# Mutating a nanobody against the E9imm peptide

Target, the E9imm peptide: MNKGSEELDEKKLLKLILEIQELQDFGEDFEHKLILFENSVPYPNAKELFFADYGAEYIVKRAINHKNIKLGELNKEELVTLVQKLMDTEGEEWEQAIWLDMVESSVIDPKIGDYIFWGDDELTAREIIDKALAYKPLKL

Starting nanobody, numbered sequentially along its chain: EVQLVESGGGVVQPGGSLRLSCVASRITLSGHPTAWYRQTPGNQRDWLATILGEYLKYYADSVKGRFTVSRDNAKNTVYLQMNSLRPEDTALYYCRDITGGYWGQGTLVTVSS

Predicted structure:
Amino acid sequence: MNKGSEELDEKKLLKLILEIQELQDFGEDFEHKLILFENSVPYPNAKELFFADYGAEYIVKRAINHKNIKLGELNKEELVTLVQKLMDTEGEEWEQAIWLDMVESSVIDPKIGDYIFWGDDELTAREIIDKALAYKPLKL
Amino acid sequence: EVQLVESGGGVVQPGGSLRLSCVASRITLSGHPTAWYRQTPGNQRDWLATILGEYLKYYADSVKGRFTVSRDNAKNTVYLQMNSLRPEDTALYYCRDITGGYWGQGTLVTVSS
């Protein structure tokens, strides 16, 4: 058994991101450290978060708390709850990003984000989810 | 009373750029999802972009890559930077505070050759 791996907690990941940012600022190679970051978090392709011009704390919180949700894993009531939290602006911004990712991963309708943000004041969270679940991609 | 005031609209040639502003009074936009919409006569408003906080931004496919939403909390202002403008971008542009459901009066953008 290999016992050489160290578990990276939030504080260590924050230090890692800050170090990568410093190397970037000095034009030095940071690829190995960025790969280490990507391999240490559940967020898929986590370098996208690093290059998105986010603050280091936001990057880490979003990366370590990501939920890899598959189609069918969340039931309808769970999805309605998440959409309601988004509509009510609950939680911190990284939490909202997590919930939005979970909702988008749970439906095949590519317009789910549009429904949430469309601005139809009469559309409830349940109606949004009903609409997204009724989506039928064209078949021949 | 709560007011959202859009500004920065005008006439621009295709391929040009404009920066729209949405300034709020009597509400604080910081931490509130704020969105931009546009409307042509006889049509429903089209959602364009939302900024949820400092970082999380979401865009309609029709403007992704061309439009950028941002905010300046010290000025209680949200911006829409519009680049590579096309004649079909001609519309009345509105901002909205999603949490409170408030709308601005709109600012007109005309893209014509």

All structures and binding effects described here were predicted by computation, and none was measured.

## Variant 1: Leu52 to Tyr

Leu52, in the nanobody's CDR2 loop, rested against target Phe117 and was mutated to Tyr. Predicted affinity was far lower than for the starting design, which remained the parent sequence. The variant could not be placed reliably on the target, so its contacts were unknown. A longer, rigid ring may not have fitted in the space beside target Phe117.

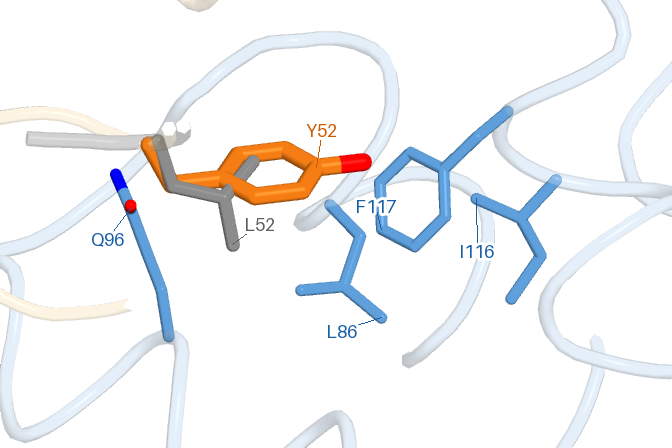
Leu52 to Tyr overlaid on the parent pose, with the old side chain gray, the new one orange, and target Leu86, Gln96, Ile116 and Phe117 blue. These views use one predicted model apiece and draw its polar contacts as dashes; only those that persist from model to model count as bonds in the text.

## Variant 2: Leu52 to Ile and Tyr55 to Asn

Binder Leu52, next to target Phe117, became Ile, and its CDR2 neighbor Tyr55 became Asn. The tyrosine had packed against target Tyr54, Tyr58 and Glu93 and hydrogen-bonded to the backbone of target Gly55, while its own backbone bonded to Glu93. Predicted affinity decreased sharply, and no dependable complex emerged. Asn probably could not replace the ring's packing, although the branching of Ile may also have contributed.

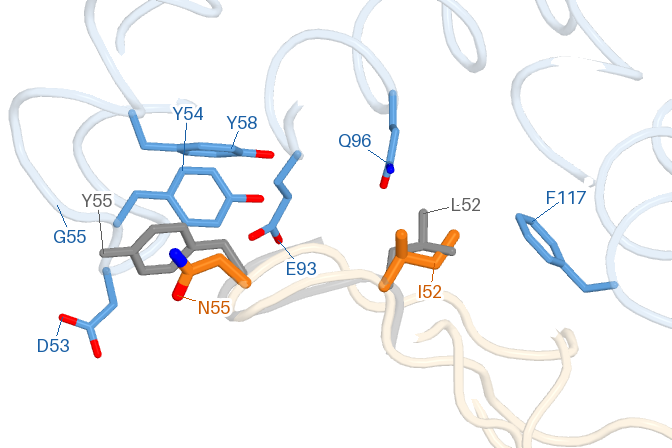
Tyr55 to Asn and Leu52 to Ile overlaid on the parent pose, near target Tyr54, Tyr58, Glu93 and Phe117.

## Variant 3: Leu56 to Lys and Tyr58 to Glu

In CDR2, Leu56 became Lys and Tyr58 became Glu. The leucine had lain along a target helix at Glu93, Gln96 and Ala97, with a backbone hydrogen bond to Glu93. The tyrosine had touched target Gly113 and Phe117 and hydrogen-bonded to Glu104. The pair gave much lower predicted affinity, with no trustworthy binding geometry. The new Glu may have been repelled by target Glu104, or the Lys may have put a charge where nonpolar packing was preferred.

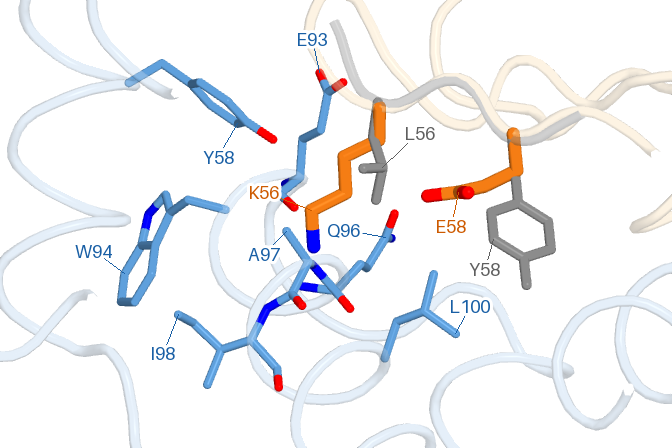
Tyr58 to Glu and Leu56 to Lys overlaid on the parent pose, with target Glu93, Gln96, Ala97 and Leu100.

## Variant 4: Pro33 to Lys and Leu56 to Met

Pro33 in CDR1, which touched target Thr89, was mutated to Lys. Binder Leu56, against target Glu93, Gln96 and Ala97, was mutated to Met. Predicted affinity increased, and this variant became the parent sequence.

Lys33 formed hydrogen bonds to the backbone of target Leu86 and Met87, while Met56 kept the leucine's contacts. Elsewhere, binder Thr50 gained a hydrogen bond to the backbone of target Phe117, binder Thr99 gained one to target Thr89, and binder Tyr58 lost its bond to target Glu104. A lysine amine suits backbone carbonyls, and Met is nonpolar like Leu, but the gain could not be assigned to either mutation alone.

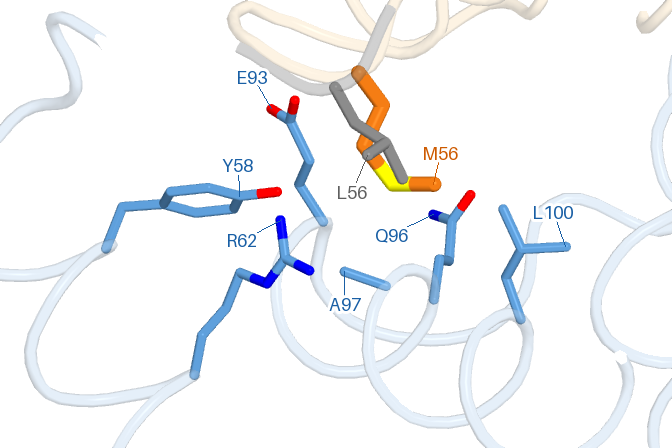
Leu56 to Met beside target Glu93, Gln96, Ala97 and Leu100.

## Variant 5: Gly53 to Lys and Met56 to Arg

Gly53 in CDR2, which only grazed target Glu93, became Lys. Binder Met56, lying on target Glu93, Gln96 and Ala97, became Arg. Predicted affinity was far lower than for the new parent sequence, and the bound arrangement was uncertain. Positive charges might have seemed a good match for target Glu93, but that residue already hydrogen-bonded to the CDR2 backbone, and long charged side chains could have disturbed this fit.

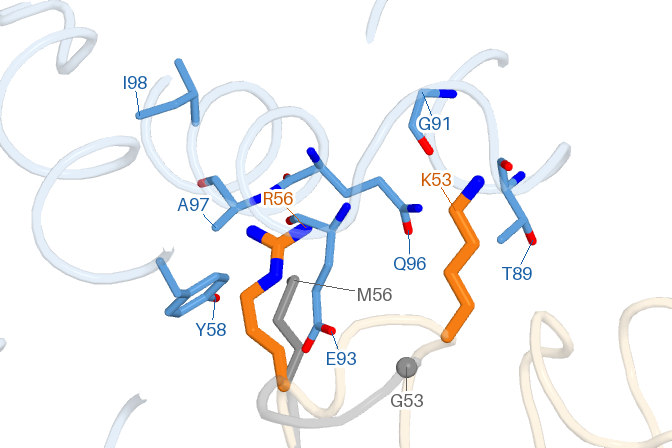
Met56 to Arg and Gly53 to Lys overlaid on the parent pose, near target Thr89, Glu93, Gln96 and Ala97.

## Variant 6: Gly53 to Asn and Ile98 to Val

Binder Gly53, in marginal contact with target Glu93, was changed to Asn, and Ile98 in CDR3, against target Gly119, was shortened to Val. A large decrease in predicted affinity followed. There was no reliable structure to explain it. The CDR2 loop may have needed the backbone freedom of glycine, or Val may have fallen short of target Gly119.

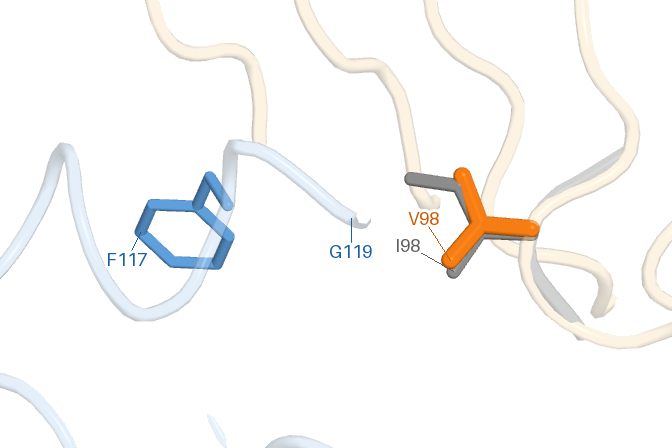
Ile98 to Val overlaid on the parent pose, with target Phe117 and Gly119.

## Variant 7: Thr50 to Asp and Ile98 to Tyr

Asp replaced Thr50 in CDR2, which had packed against target Phe117 and hydrogen-bonded to its backbone. Tyr replaced binder Ile98, next to target Gly119. Predicted affinity was much lower, and the nanobody had no well-defined position. Asp would have removed a hydroxyl donor and placed a charge against an aromatic ring, while Tyr could have crowded the target loop. Either might have been enough.

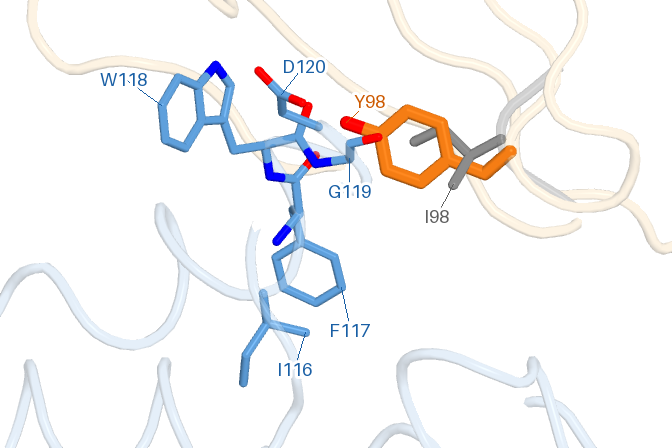
Ile98 to Tyr overlaid on the parent pose, beside target Phe117, Trp118 and Gly119.

## Variant 8: Tyr55 to Met and Tyr58 to Leu

Binder Tyr55, which sat against target Tyr54, Tyr58 and Glu93 and bonded to the Gly55 backbone, became Met. Binder Tyr58, by then touching target Gly113, Asp114 and Phe117, became Leu. Predicted affinity decreased steeply, leaving no contacts that could be trusted. Both replacements were hydrophobic but lacked the ring and hydroxyl, which suggested that nonpolar bulk was insufficient at one or both sites.

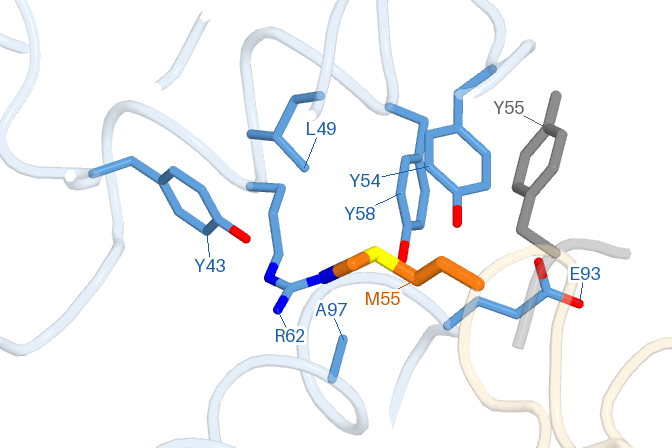
Tyr55 to Met among target Tyr54, Tyr58, Arg62 and Glu93.

## Variant 9: Gly31 to Ile and Arg96 to Ser

Gly31 in CDR1, which brushed target Thr89, was mutated to Ile, and Arg96 in CDR3 to Ser. The arginine had made a salt bridge with target Asp121 and a hydrogen bond to the backbone of target Gly119. This variant had far lower predicted affinity and no convincing docked structure. Ser is too short and lacks the charge to reproduce those interactions, a likely cost, though the added bulk at binder position 31 was not tested separately.

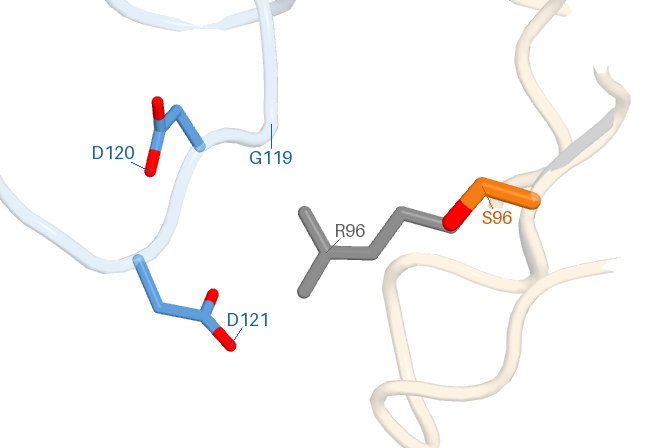
Arg96 to Ser overlaid on the parent pose, with target Gly119, Asp120 and Asp121.

## Variant 10: Tyr58 to Lys

Binder Tyr58, lying against target Gly113, Asp114 and Phe117, was changed to Lys. Predicted affinity was higher, and the mutation joined Lys33 and Met56 in the parent sequence.

Lys58 formed a salt bridge with target Glu104 and still packed against Gly113 and Phe117. Binder Lys33 and Met56 also came into contact with target Phe117. As the only mutation, Lys58 accounted for the gain, probably because its hydrocarbon stem preserved packing while its amine reached the acid. That reading also fitted variant 3, which had carried the opposite charge here.

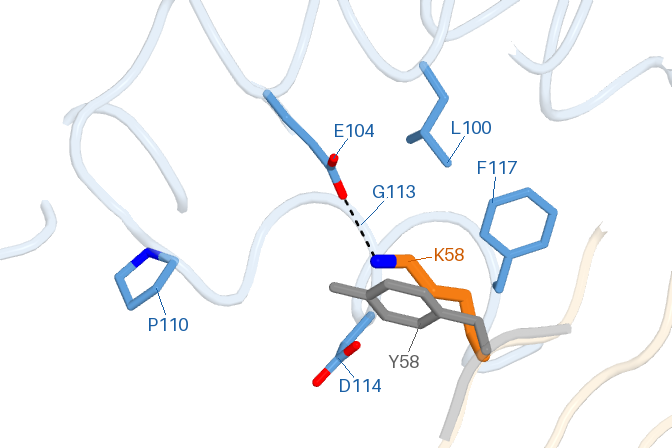
Tyr58 to Lys with target Glu104, Gly113, Asp114 and Phe117.

## Variant 11: Met56 to His

His replaced binder Met56, which at this stage touched target Glu93, Gln96, Ala97, Leu100 and Phe117 and kept its backbone bond to Glu93. This mutation alone greatly decreased predicted affinity, and the complex could not be modelled with confidence. A rigid, polar ring was probably a poor match for the nonpolar surface of target Ala97, Leu100 and Phe117.

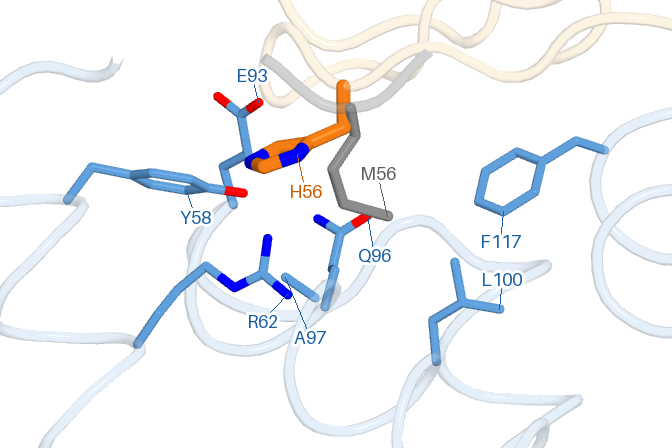
Met56 to His overlaid on the parent pose, near target Glu93, Ala97, Leu100 and Phe117.

## Variant 12: Thr34 to Ile and Met56 to Phe

Thr34 in CDR1, which had no persistent contact with the target, became Ile. Binder Met56, between the target's Glu93 helix and Phe117, became Phe. Predicted affinity was lower, so the parent sequence was kept.

Ile34 made no lasting contact either, and Phe56 touched the same residues as Met had. Binder Trp47 and Thr50 lost hydrogen bonds to the backbone of target Phe117, and binder Leu52 lost its packing on that residue. New hydrogen bonds ran from binder Lys33 to target Gln96 and from binder Tyr37 to the target Phe117 backbone, and binder Tyr55 packed against target Gly55. The larger ring may have shifted the interface, although an indirect effect of Ile34 could not be excluded.

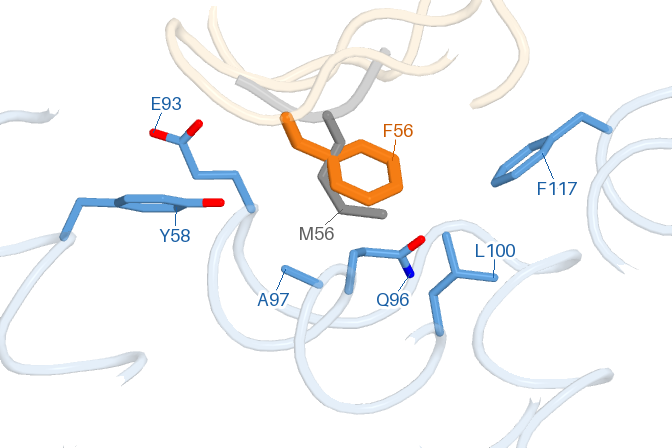
Met56 to Phe against target Glu93, Gln96, Ala97, Leu100 and Phe117.

## Variant 13: Tyr55 to His

Binder Tyr55, packed among target Tyr54, Tyr58 and Glu93 and bonded to the Gly55 backbone, was mutated to His. The result was far lower predicted affinity, without a credible binding mode. The smaller, more polar ring probably could neither cover the target tyrosines nor reach the backbone. Loss of this tyrosine could therefore also have explained variants 2 and 8.

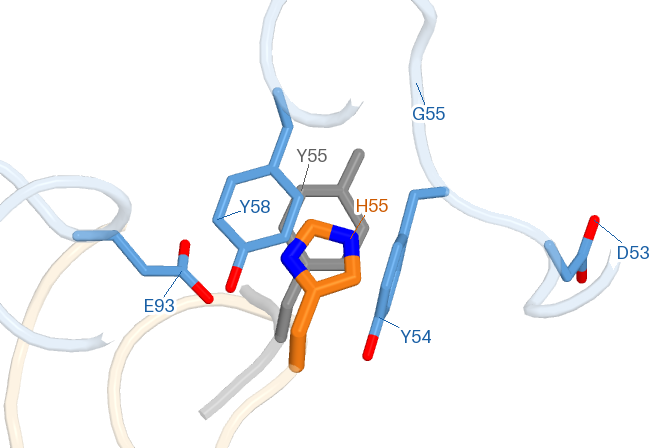
Tyr55 to His with target Tyr54, Gly55, Tyr58 and Glu93.

## Variant 14: Leu52 to Pro and Gly53 to Ile

Binder Leu52, then contacting target Thr89, Gln96 and Phe117, became Pro. Binder Gly53, at the edge of target Glu93, became Ile. Predicted affinity decreased by a wide margin, and the interface was left undefined. Both replacements restrict the backbone, so they may have distorted the stretch of CDR2 that bonded to target Glu93.

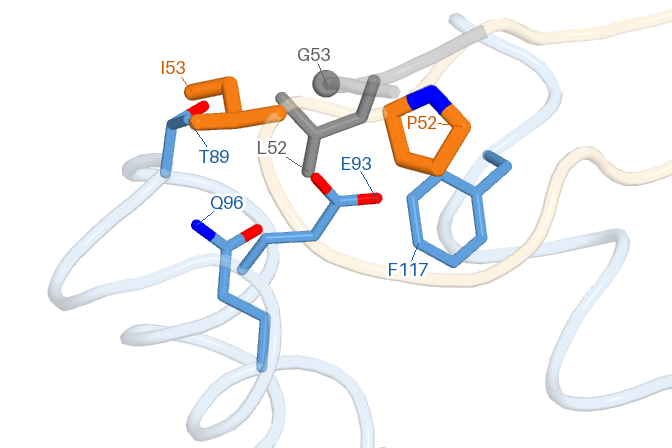
Leu52 to Pro and Gly53 to Ile overlaid on the parent pose, with target Thr89, Glu93, Gln96 and Phe117.

## Variant 15: Lys33 to Leu and Met56 to Val

Leu replaced binder Lys33, which had bonded to the backbone of target Leu86 and Met87 and touched Met87 and Phe117. Val replaced binder Met56, which had contacted target Glu93, Gln96, Ala97, Leu100 and Phe117. Predicted affinity increased, and both mutations were kept.

Leu33 gave up the hydrogen bonds and packed against target Thr89 and Phe117. Val56 retained the backbone bond to target Glu93 and touched Glu93, Ala97 and Phe117, but no longer Gln96 or Leu100. The contacts alone did not explain the gain. Shorter nonpolar side chains may have been less costly to bury and immobilize, but their separate effects were unknown.

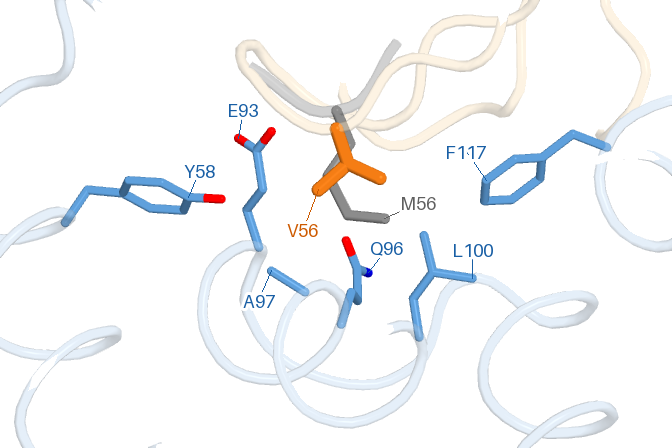
Met56 to Val beside target Glu93, Ala97, Leu100 and Phe117.

## The resulting design

Variant 15 was the best overall, with far higher predicted affinity than the starting nanobody. Its net mutations were Pro33 to Leu, Leu56 to Val and Tyr58 to Lys.

Final sequence: EVQLVESGGGVVQPGGSLRLSCVASRITLSGHLTAWYRQTPGNQRDWLATILGEYVKKYADSVKGRFTVSRDNAKNTVYLQMNSLRPEDTALYYCRDITGGYWGQGTLVTVSS

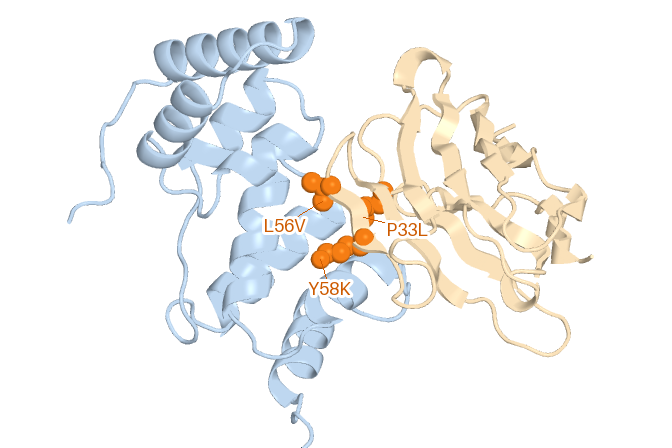
The whole final complex, with the target pale blue, the binder pale orange, and side chains that differ from the start as orange spheres.

## What the predictions favored

The predictions favored a binder that surrounded target Phe117, here with Leu33, Trp47, Thr50, Val56 and Lys58, and held target Glu93 through the backbone of binder Glu54, Tyr55 and Val56. Single mutations gave the clearest support for Tyr at binder position 55 against the target tyrosines, Lys at 58 facing target Glu104, and Leu over Tyr at 52. Binder position 56 did best with a nonpolar side chain without a ring, such as Leu, Met or Val. Position 33 accepted Pro, Lys or Leu, although it only ever changed together with 56.

Salt bridges from binder Arg96 to target Asp121 and from binder Asp61 to target Lys111 completed the modelled interface, along with a hydrogen bond from binder Tyr37 to the backbone of target Trp118. The framework residues Tyr37, Trp47 and Asp61 were never mutated, so their value was inferred from contacts alone.

The predictions argued against replacing binder Tyr55, putting rings or positive charges at 56, or putting an acid at 58, though some of this evidence came from paired mutations. They also favored keeping binder Gly31, Thr50, Gly53, Arg96 and Ile98, more tentatively, since each was changed only alongside another residue.